# A helical minibinder against a DUF3145 family protein

A tryptophan, the largest of side chains, sits on a helix of the target, a DUF3145 family protein from Actinomycetota. Nearby lie an arginine, a histidine, a lysine and loops bearing proline and tyrosine. All structures and binding outcomes described here are computer predictions, not measurements.

Target sequence: MAGDLRIYSAPKALLRHIQWSLNEIFGYPVELNWEQQHLSPGALASQLQWRELKPVASKIASTLKSWHYLRFEVREYSNISGEGVLYRCTPELGLHQAVTASTGDVMVHENRLMTALENTRSYEALRESLSSALGIAWDLELESYRRGIGSLGEIRAVNI

Starting binder, 64 residues: SSKEEAIRAVELLFDGILLKLWTSMEDALAKVSNPKARAKIESDYEKARSKLEKMEERIKKLIQ

Modelled complex:
């Protein structure tokens, strides 16, 4: 399994708690390099990449969600199939969980699509249901925080 | 060791205090849109945080 954790925003007071929790999940001291999150005073950002024999993303996401103040994204995928999982969390929206295809695209379960079609009476209601399933609100919220960090690898370049 | 345990207990105590200070700043910022007033709230937070962090370090030095 290969994975990537991006913490976009964590209050400084939680950094050692996050470090301890991640060390316990991995069973060894992980390296976290913290940098300023410019959109949130008193908050820092970090990134962690791993390769492990067993999946850890679910435990990372549930542990980090418990702090209530973190903005983060966890991706983990099979080195063989490329299929995996995506977790995105903000204090405002909570945790979104999705399965990802080998392309990295978010997949939506067939029954969720059928439920949206059966319960929808308007284009706007259908659009909202599909947007929720795809996690678009999480993407939009996290995009601002990605731009607030100058050094994370998938942050869009700010042309200034 | 008992020194390491005491240091960890001090760190956990101050982390709890500093988190409450941070959430108080965030709550105050949610009520205010004026940029000058927001900058004052942030400045007051930074000053209080710095004093608490210095107090924590002094206590930890006394344990060591």
């Amino acid at each position: 399994m290969a994975g990537d954790l991006r913490i976009y925003s964590a209050p400084k007071a939680l950094l050692r708690h996050i470090q301890w929790s991640l060390n316990e999940i991995f069973g060894y001291p992980v390296e976290l390099n913290w940098e300023q999150q410019h959109l949130s005073p008193g908050a820092l950002a970090s990134q962690l990449q791993w390769r492990e024999l067993k999946p850890v993303a679910s435990k990372i996401a549930s542990t980090l969600k418990s702090w209530h103040y973190l903005r983060f994204e966890v991706r983990e995928y099979s080195n063989i199939s490329g299929e995996g999982v995506l977790y995105r969390c903000t204090p405002e929206l909570g945790l979104h969980q999705a399965v990802t295809a080998s392309t990295g695209d978010v997949m939506v379960h067939e029954n969720r699509l059928m439920t949206a079609l059966e319960n929808t009476r308007s284009y706007e209601a259908l659009r909202e249901s599909l947007s929720s399933a795809l996690g678009i609100a999480w993407d939009l919220e996290l995009e601002s925080y990605r731009r607030g960090i100058g050094s994370l690898g998938e942050i869009r370049a700010v042309n200034i | 060791s008992s020194k390491e345990e005491a240091i960890r207990a001090v760190e956990l105590l101050f982390d709890g205090i500093l988190l409450k200070l941070w959430t108080s700043m965030e709550d105050a910022l949610a009520k205010v849109s004026n940029p000058k007033a927001r900058a004052k709230i942030e400045s007051d937070y930074e000053k209080a945080r710095s004093k608490l962090e210095k107090m924590e370090e002094r206590i930890k030095k006394l344990i060591q």

Each variant is built on and compared with the best design so far, called the reference. Replacements are always in the binder.

## The binder surface around the target's Pro41

The first variant carries Lys40→Leu in binder helix 2. The starting design has no reliable pose, so the lysine's contacts are unknown. With leucine introduced, predicted affinity rises sharply, and this variant becomes the reference. Leu40 makes no consistent contact with the target, so the benefit may be indirect, perhaps through better packing of the binder's helices.

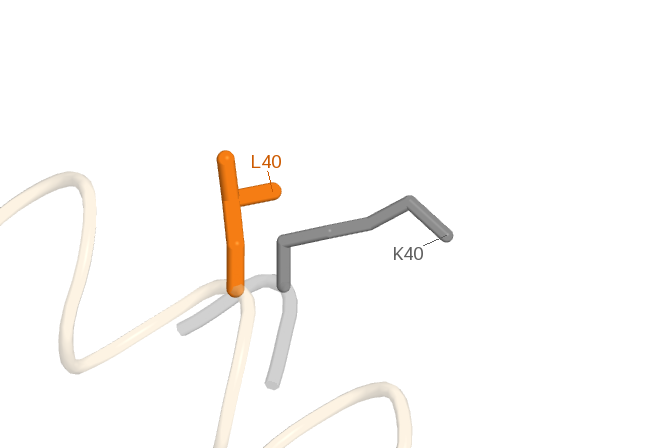
Lys40→Leu, with no target residue close enough to draw; close-ups show old side chains in gray, new ones in orange and target residues in blue. These views use one predicted model apiece and draw its polar contacts as dashes; only those that persist from model to model count as bonds in the text.

Glu42→Phe changes a helix 2 residue that rests against target Pro41. In predicted binding, the advantage goes to the reference. The phenylalanine reaches target Pro41 and Gly42, but binder Met25 loses its contact with the proline, suggesting that the ring crowds its neighbor.

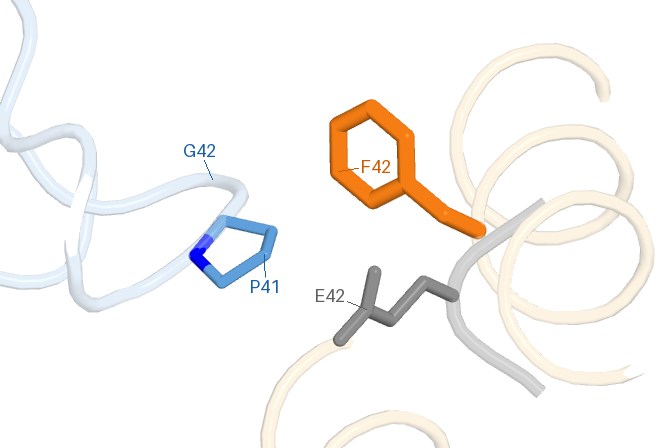
Glu42→Phe beside target Pro41 and Gly42.

Leu12→Ser and Trp22→Gln come together in helix 1. The leucine lies against target Trp20, while the tryptophan touches target Pro11, Gly42 and Tyr69 and hydrogen-bonds to the Pro41 backbone. The computed verdict is strongly detrimental. No reliable pose remains. Both replacements remove nonpolar surface, and their effects cannot be separated.

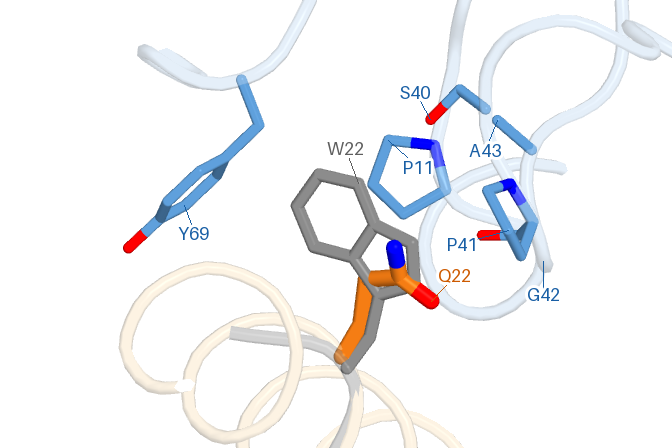
Trp22→Gln, overlaid on the earlier pose, among target Pro11, Pro41, Gly42 and Tyr69.

Met25→Ile alters the helix 1 side chain touching target Pro41. With it introduced, predicted affinity falls steeply. The model no longer places the binder with confidence, perhaps because branched isoleucine lacks methionine's reach and flexibility.

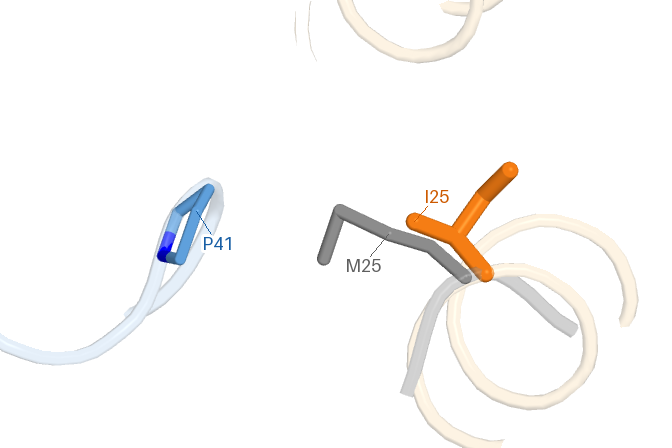
Met25→Ile beside target Pro41.

Glu42→Val returns to the glutamate resting on target Pro41. Against the reference, the variant has the predicted advantage and takes its place. Valine keeps the proline contact. A compact nonpolar group probably suits that ring better than a charge does, without phenylalanine's bulk.

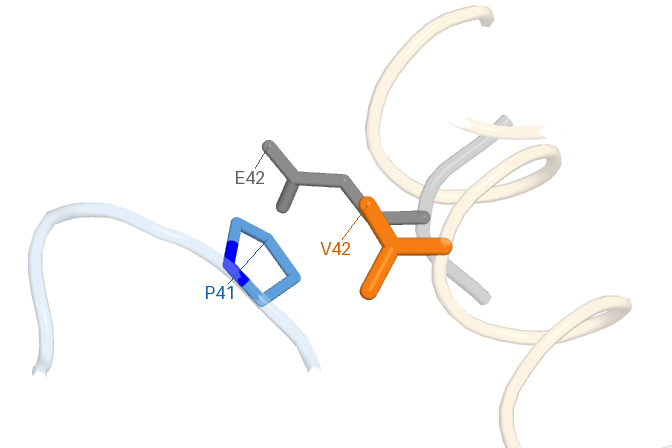
Glu42→Val beside target Pro41.

## The target helix and its basic residues

Asp15→Glu lengthens a helix 1 residue that touches target Arg16 and His17, forming a salt bridge with the first and a hydrogen bond with the second. The predicted effect is severely detrimental. The pose becomes uncertain although the charge is unchanged, which suggests that side-chain length matters here.

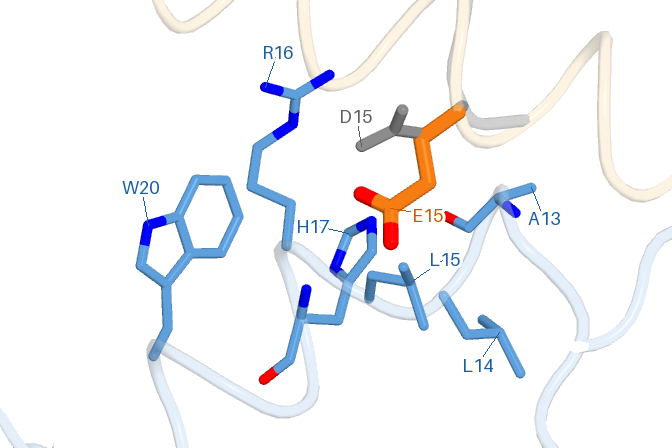
Asp15→Glu, overlaid on the earlier pose, near target Ala13, Arg16, His17 and Trp20.

Arg8→Met and Thr23→Gly change helix 1 residues that contact target Trp20 and Tyr69, respectively. With both introduced, predicted affinity falls. Met8 still meets Trp20, but Gly23 only grazes Tyr69, which binder Glu26 now touches. Binder Trp22 loses its hydrogen bond, Met25 leaves target Pro41, and Tyr45 leaves target Gly42. Glycine may loosen the helix, though neither replacement is tested alone.

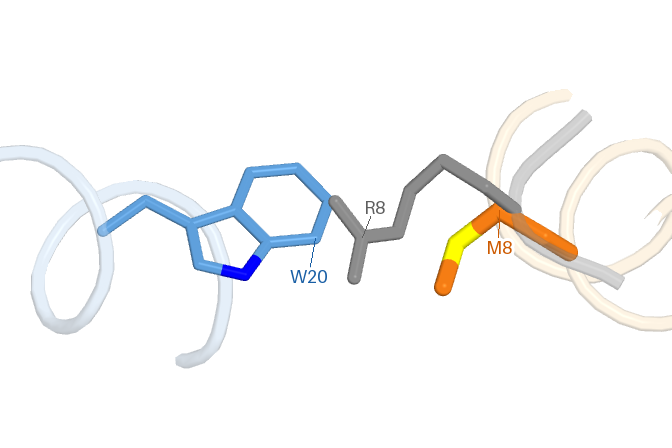
Arg8→Met beside target Trp20.

Leu12→Lys is paired with Arg49→Glu. The leucine contacts target Trp20, and the arginine, in helix 2, sits near the like charge of target Lys12. Predicted binding favors the variant, which becomes the reference with both replacements. The new lysine still lies on Trp20, and Glu49 contacts target Lys12. Binder Asp15 gains target Ala13 and binder Leu18 gains target Lys12 and Ala13, while binder Tyr45 slips from target Gly42. Relief of charge repulsion is plausible, as is a favorable pairing of lysine with an aromatic ring, but the credit cannot be divided.

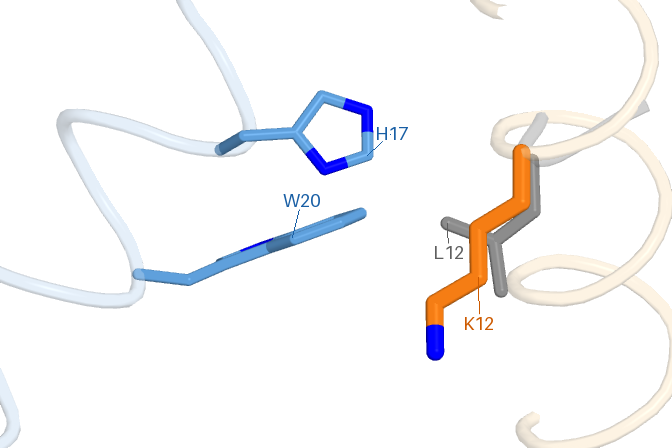
Leu12→Lys near target His17 and Trp20.

Tyr45→Phe and Glu49→Asn alter helix 2, where the tyrosine brushes target Gly42 and the glutamate meets target Lys12. The modelled verdict is strongly detrimental. Phe45 settles on Gly42, but Asn49 finds no steady partner, and binder Lys12, Asp15 and Leu18 each lose a contact. Removing the negative charge may contribute, though the ring change could too.

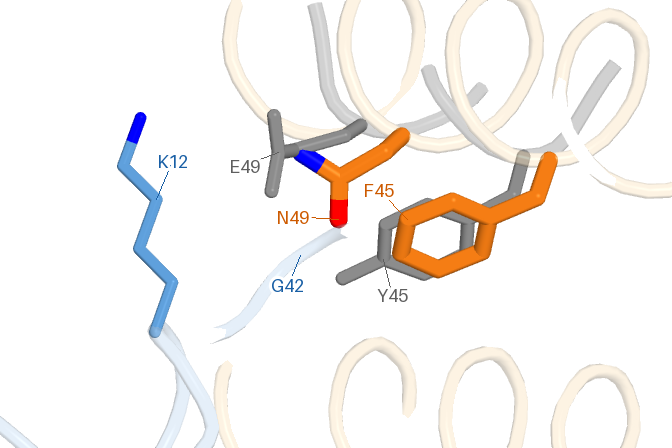
Tyr45→Phe and Glu49→Asn near target Gly42 and Lys12.

## Helix 1 and the target's Tyr69

Trp22→Phe shrinks the binder ring that spans target Pro11, Gly42 and Tyr69 and hydrogen-bonds to the Pro41 backbone. With phenylalanine introduced, predicted affinity drops. Pro11 and Gly42 remain in contact, but Tyr69 and the hydrogen bond are lost, as fits a smaller ring without an NH group. Binder Tyr45 regains target Gly42, while Glu49 leaves target Lys12.

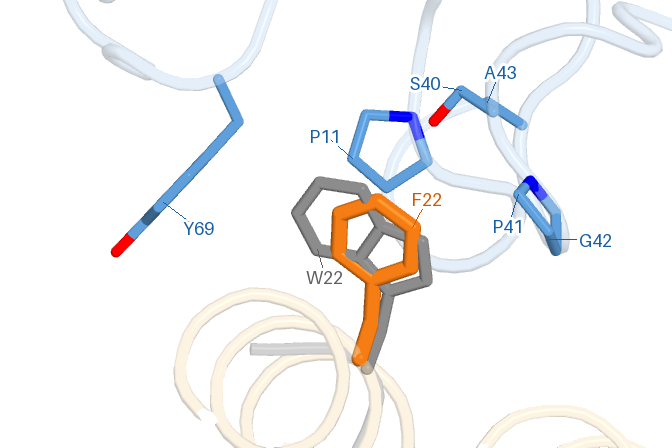
Trp22→Phe among target Pro11, Pro41, Gly42 and Tyr69.

Glu11→Asp accompanies Thr23→Ile. The glutamate lies against target Arg16, forming a salt bridge and a backbone hydrogen bond, and the threonine touches target Tyr69. The reference holds a large predicted advantage. The salt bridge and Tyr69 contact survive, but the hydrogen bond goes. Binder Arg8 and Lys12 leave target Trp20, and Leu18 leaves target Lys12. Either replacement might have shifted the helix.

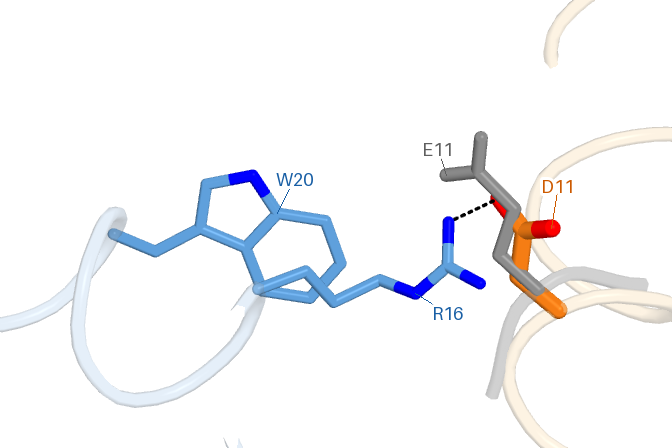
Glu11→Asp near target Arg16 and Trp20.

Thr23→Trp enlarges the binder residue resting on target Tyr69. The computed result is highly detrimental. The tryptophan reaches target Tyr69 and Pro91, binder Glu26 hydrogen-bonds to target Ser40, and binder Leu29 touches target Pro41. Yet both Trp20 contacts disappear, as does that of binder Leu18 with target Lys12. Bulk at one end of the helix may lever the other end away.

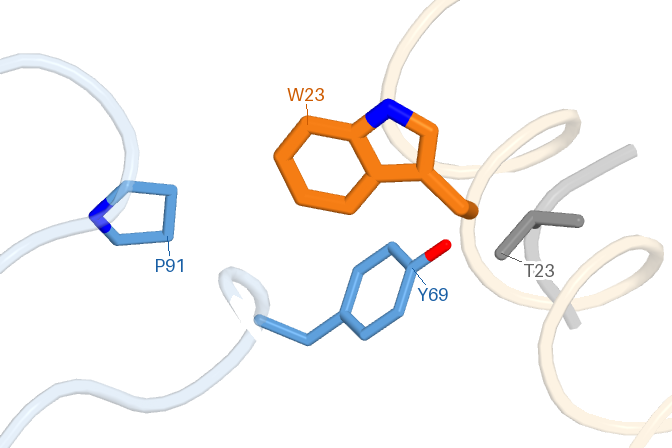
Thr23→Trp beside target Tyr69 and Pro91.

Glu26→Phe replaces a helix 1 residue that only skims target Ser40 and Pro41. With it introduced, predicted affinity falls sharply. No dependable pose emerges, and the glutamate's faint contacts do not explain why.

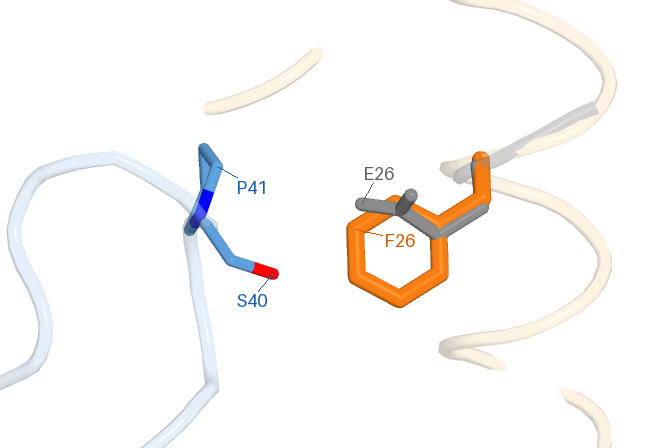
Glu26→Phe, overlaid on the earlier pose, near target Ser40 and Pro41.

Trp22→Val removes the binder ring that touches target Pro11, Gly42 and Tyr69 and bonds to Pro41. Predicted binding favors the reference by a wide margin. The binder has no settled placement. Since phenylalanine retains a pose and valine does not, broad aromatic surface appears important here.

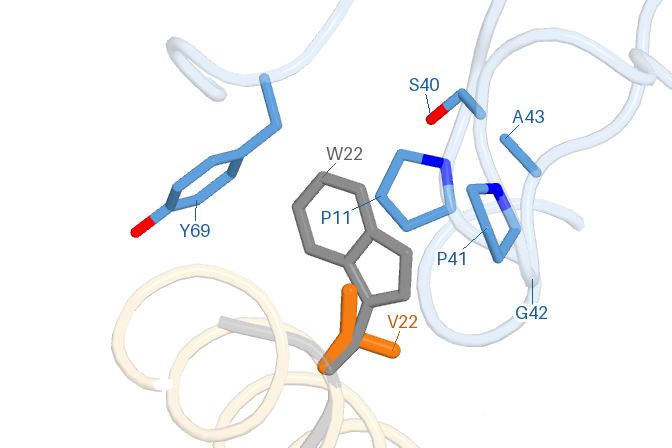
Trp22→Val, overlaid on the earlier pose, among target Pro11, Pro41, Gly42 and Tyr69.

## Around the target's Arg16 and Ala13

Glu11→Leu takes away the binder acid that forms a salt bridge and backbone hydrogen bond with target Arg16. The predicted verdict is detrimental. Leucine touches target Arg16 and Trp20 but makes neither polar interaction, and binder Leu18 and Glu49 leave target Lys12. Nonpolar contact seems an inadequate substitute.

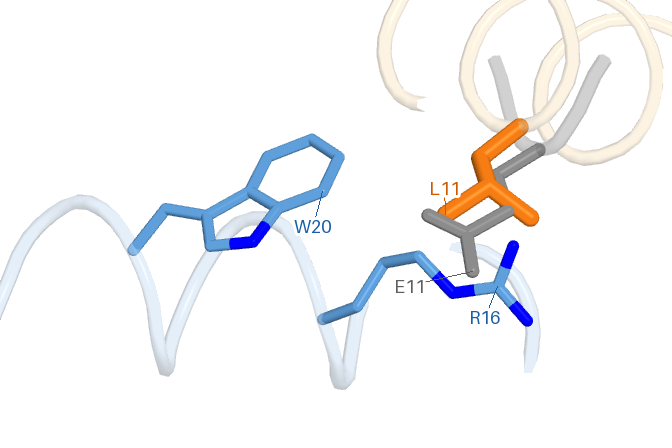
Glu11→Leu near target Arg16 and Trp20.

Asp15→Glu is tried on the current reference, where the aspartate touches target Ala13 and His17, hydrogen-bonds to His17 and pairs with Arg16. With glutamate introduced, predicted affinity again falls steeply. Of those interactions only the hydrogen bond remains, and the binder also loses its Trp20 contacts and the packing of Leu18 on target Lys12. The extra methylene probably misplaces the carboxylate.

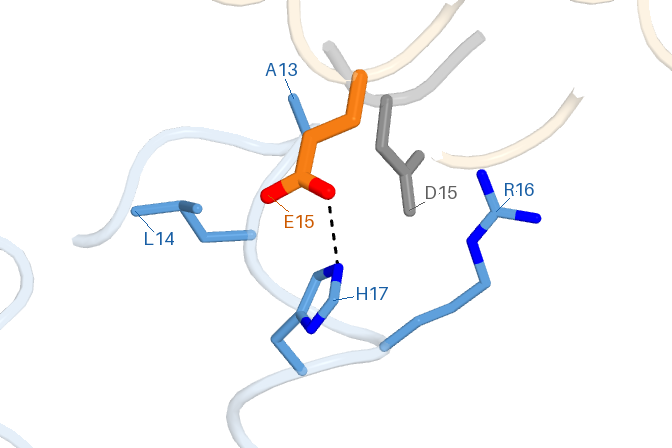
Asp15→Glu among target Ala13, Leu14, Arg16 and His17.

Leu19→Thr joins Lys60→Tyr. The leucine, in helix 1, nestles among target Pro11, Ala13, Leu14 and Tyr69, while the lysine, in helix 2, lies near the like charge of target Arg16. The predicted advantage is overwhelmingly with the reference. The variant has no reliable pose. A small polar residue would fill that nonpolar patch poorly, although the tyrosine may share responsibility.

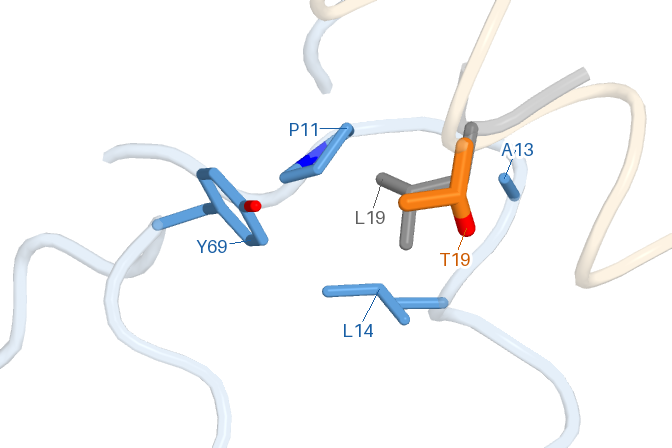
Leu19→Thr, overlaid on the earlier pose, among target Pro11, Ala13, Leu14 and Tyr69.

Arg8→Ser and Lys60→Arg change the binder residues that respectively touch target Trp20 and approach target Arg16. The modelled effect is detrimental. Ser8 has no lasting contact, and Arg60 keeps the like-charge pairing. Binder Lys12 leaves Trp20, while Leu18 and Glu49 leave target Lys12. Uncovering the tryptophan is a possible cause, but is not isolated.

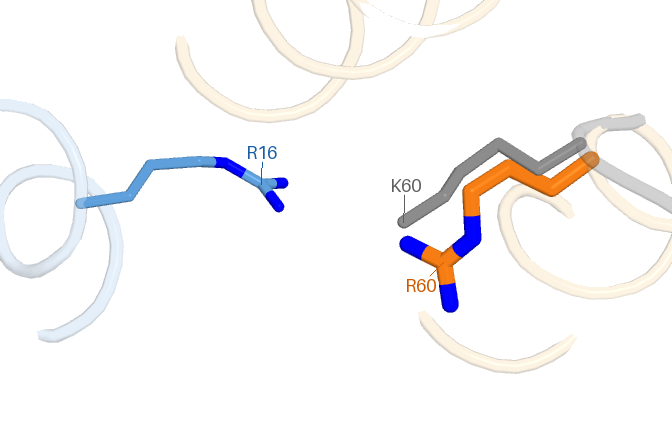
Lys60→Arg near target Arg16.

## What the target favors

The best design carries Lys40→Leu, Glu42→Val, Leu12→Lys and Arg49→Glu. Its interface is confidently modelled, and it is predicted to bind far better than the start.

Final binder: SSKEEAIRAVEKLFDGILLKLWTSMEDALAKVSNPKARALIVSDYEKAESKLEKMEERIKKLIQ

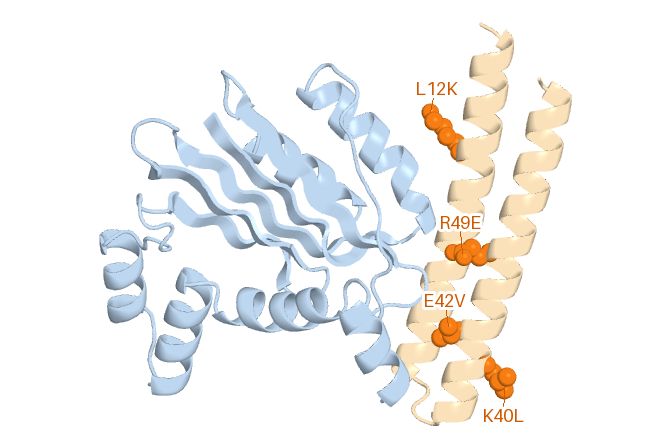
The final complex, with the target pale blue, the binder pale orange and side chains that differ from the start as orange spheres.

The predictions favor an interface carried mainly by binder helix 1. Tryptophan at 22 supplies broad packing and a hydrogen bond, beside leucines at 18 and 19 and a modest threonine at 23. Methionine at 25 and valine at 42 suit target Pro41. Long side chains at 8 and 12 cover target Trp20, and leucine at 40 helps without steady target contact.

The target's basic residues appear to prefer well-placed acids. Binder Asp15, Glu11 and Glu56 pair with target Arg16, while binder Glu49 and Glu53 meet target Lys12, although Glu53 and Glu56 are never varied.

The predictions argue against shrinking position 22, lengthening the acid at 15, making 11 nonpolar, putting isoleucine at 25, or placing large aromatics at 23, 26 or 42. New contacts at the edge are a poor trade when they cost those already in place.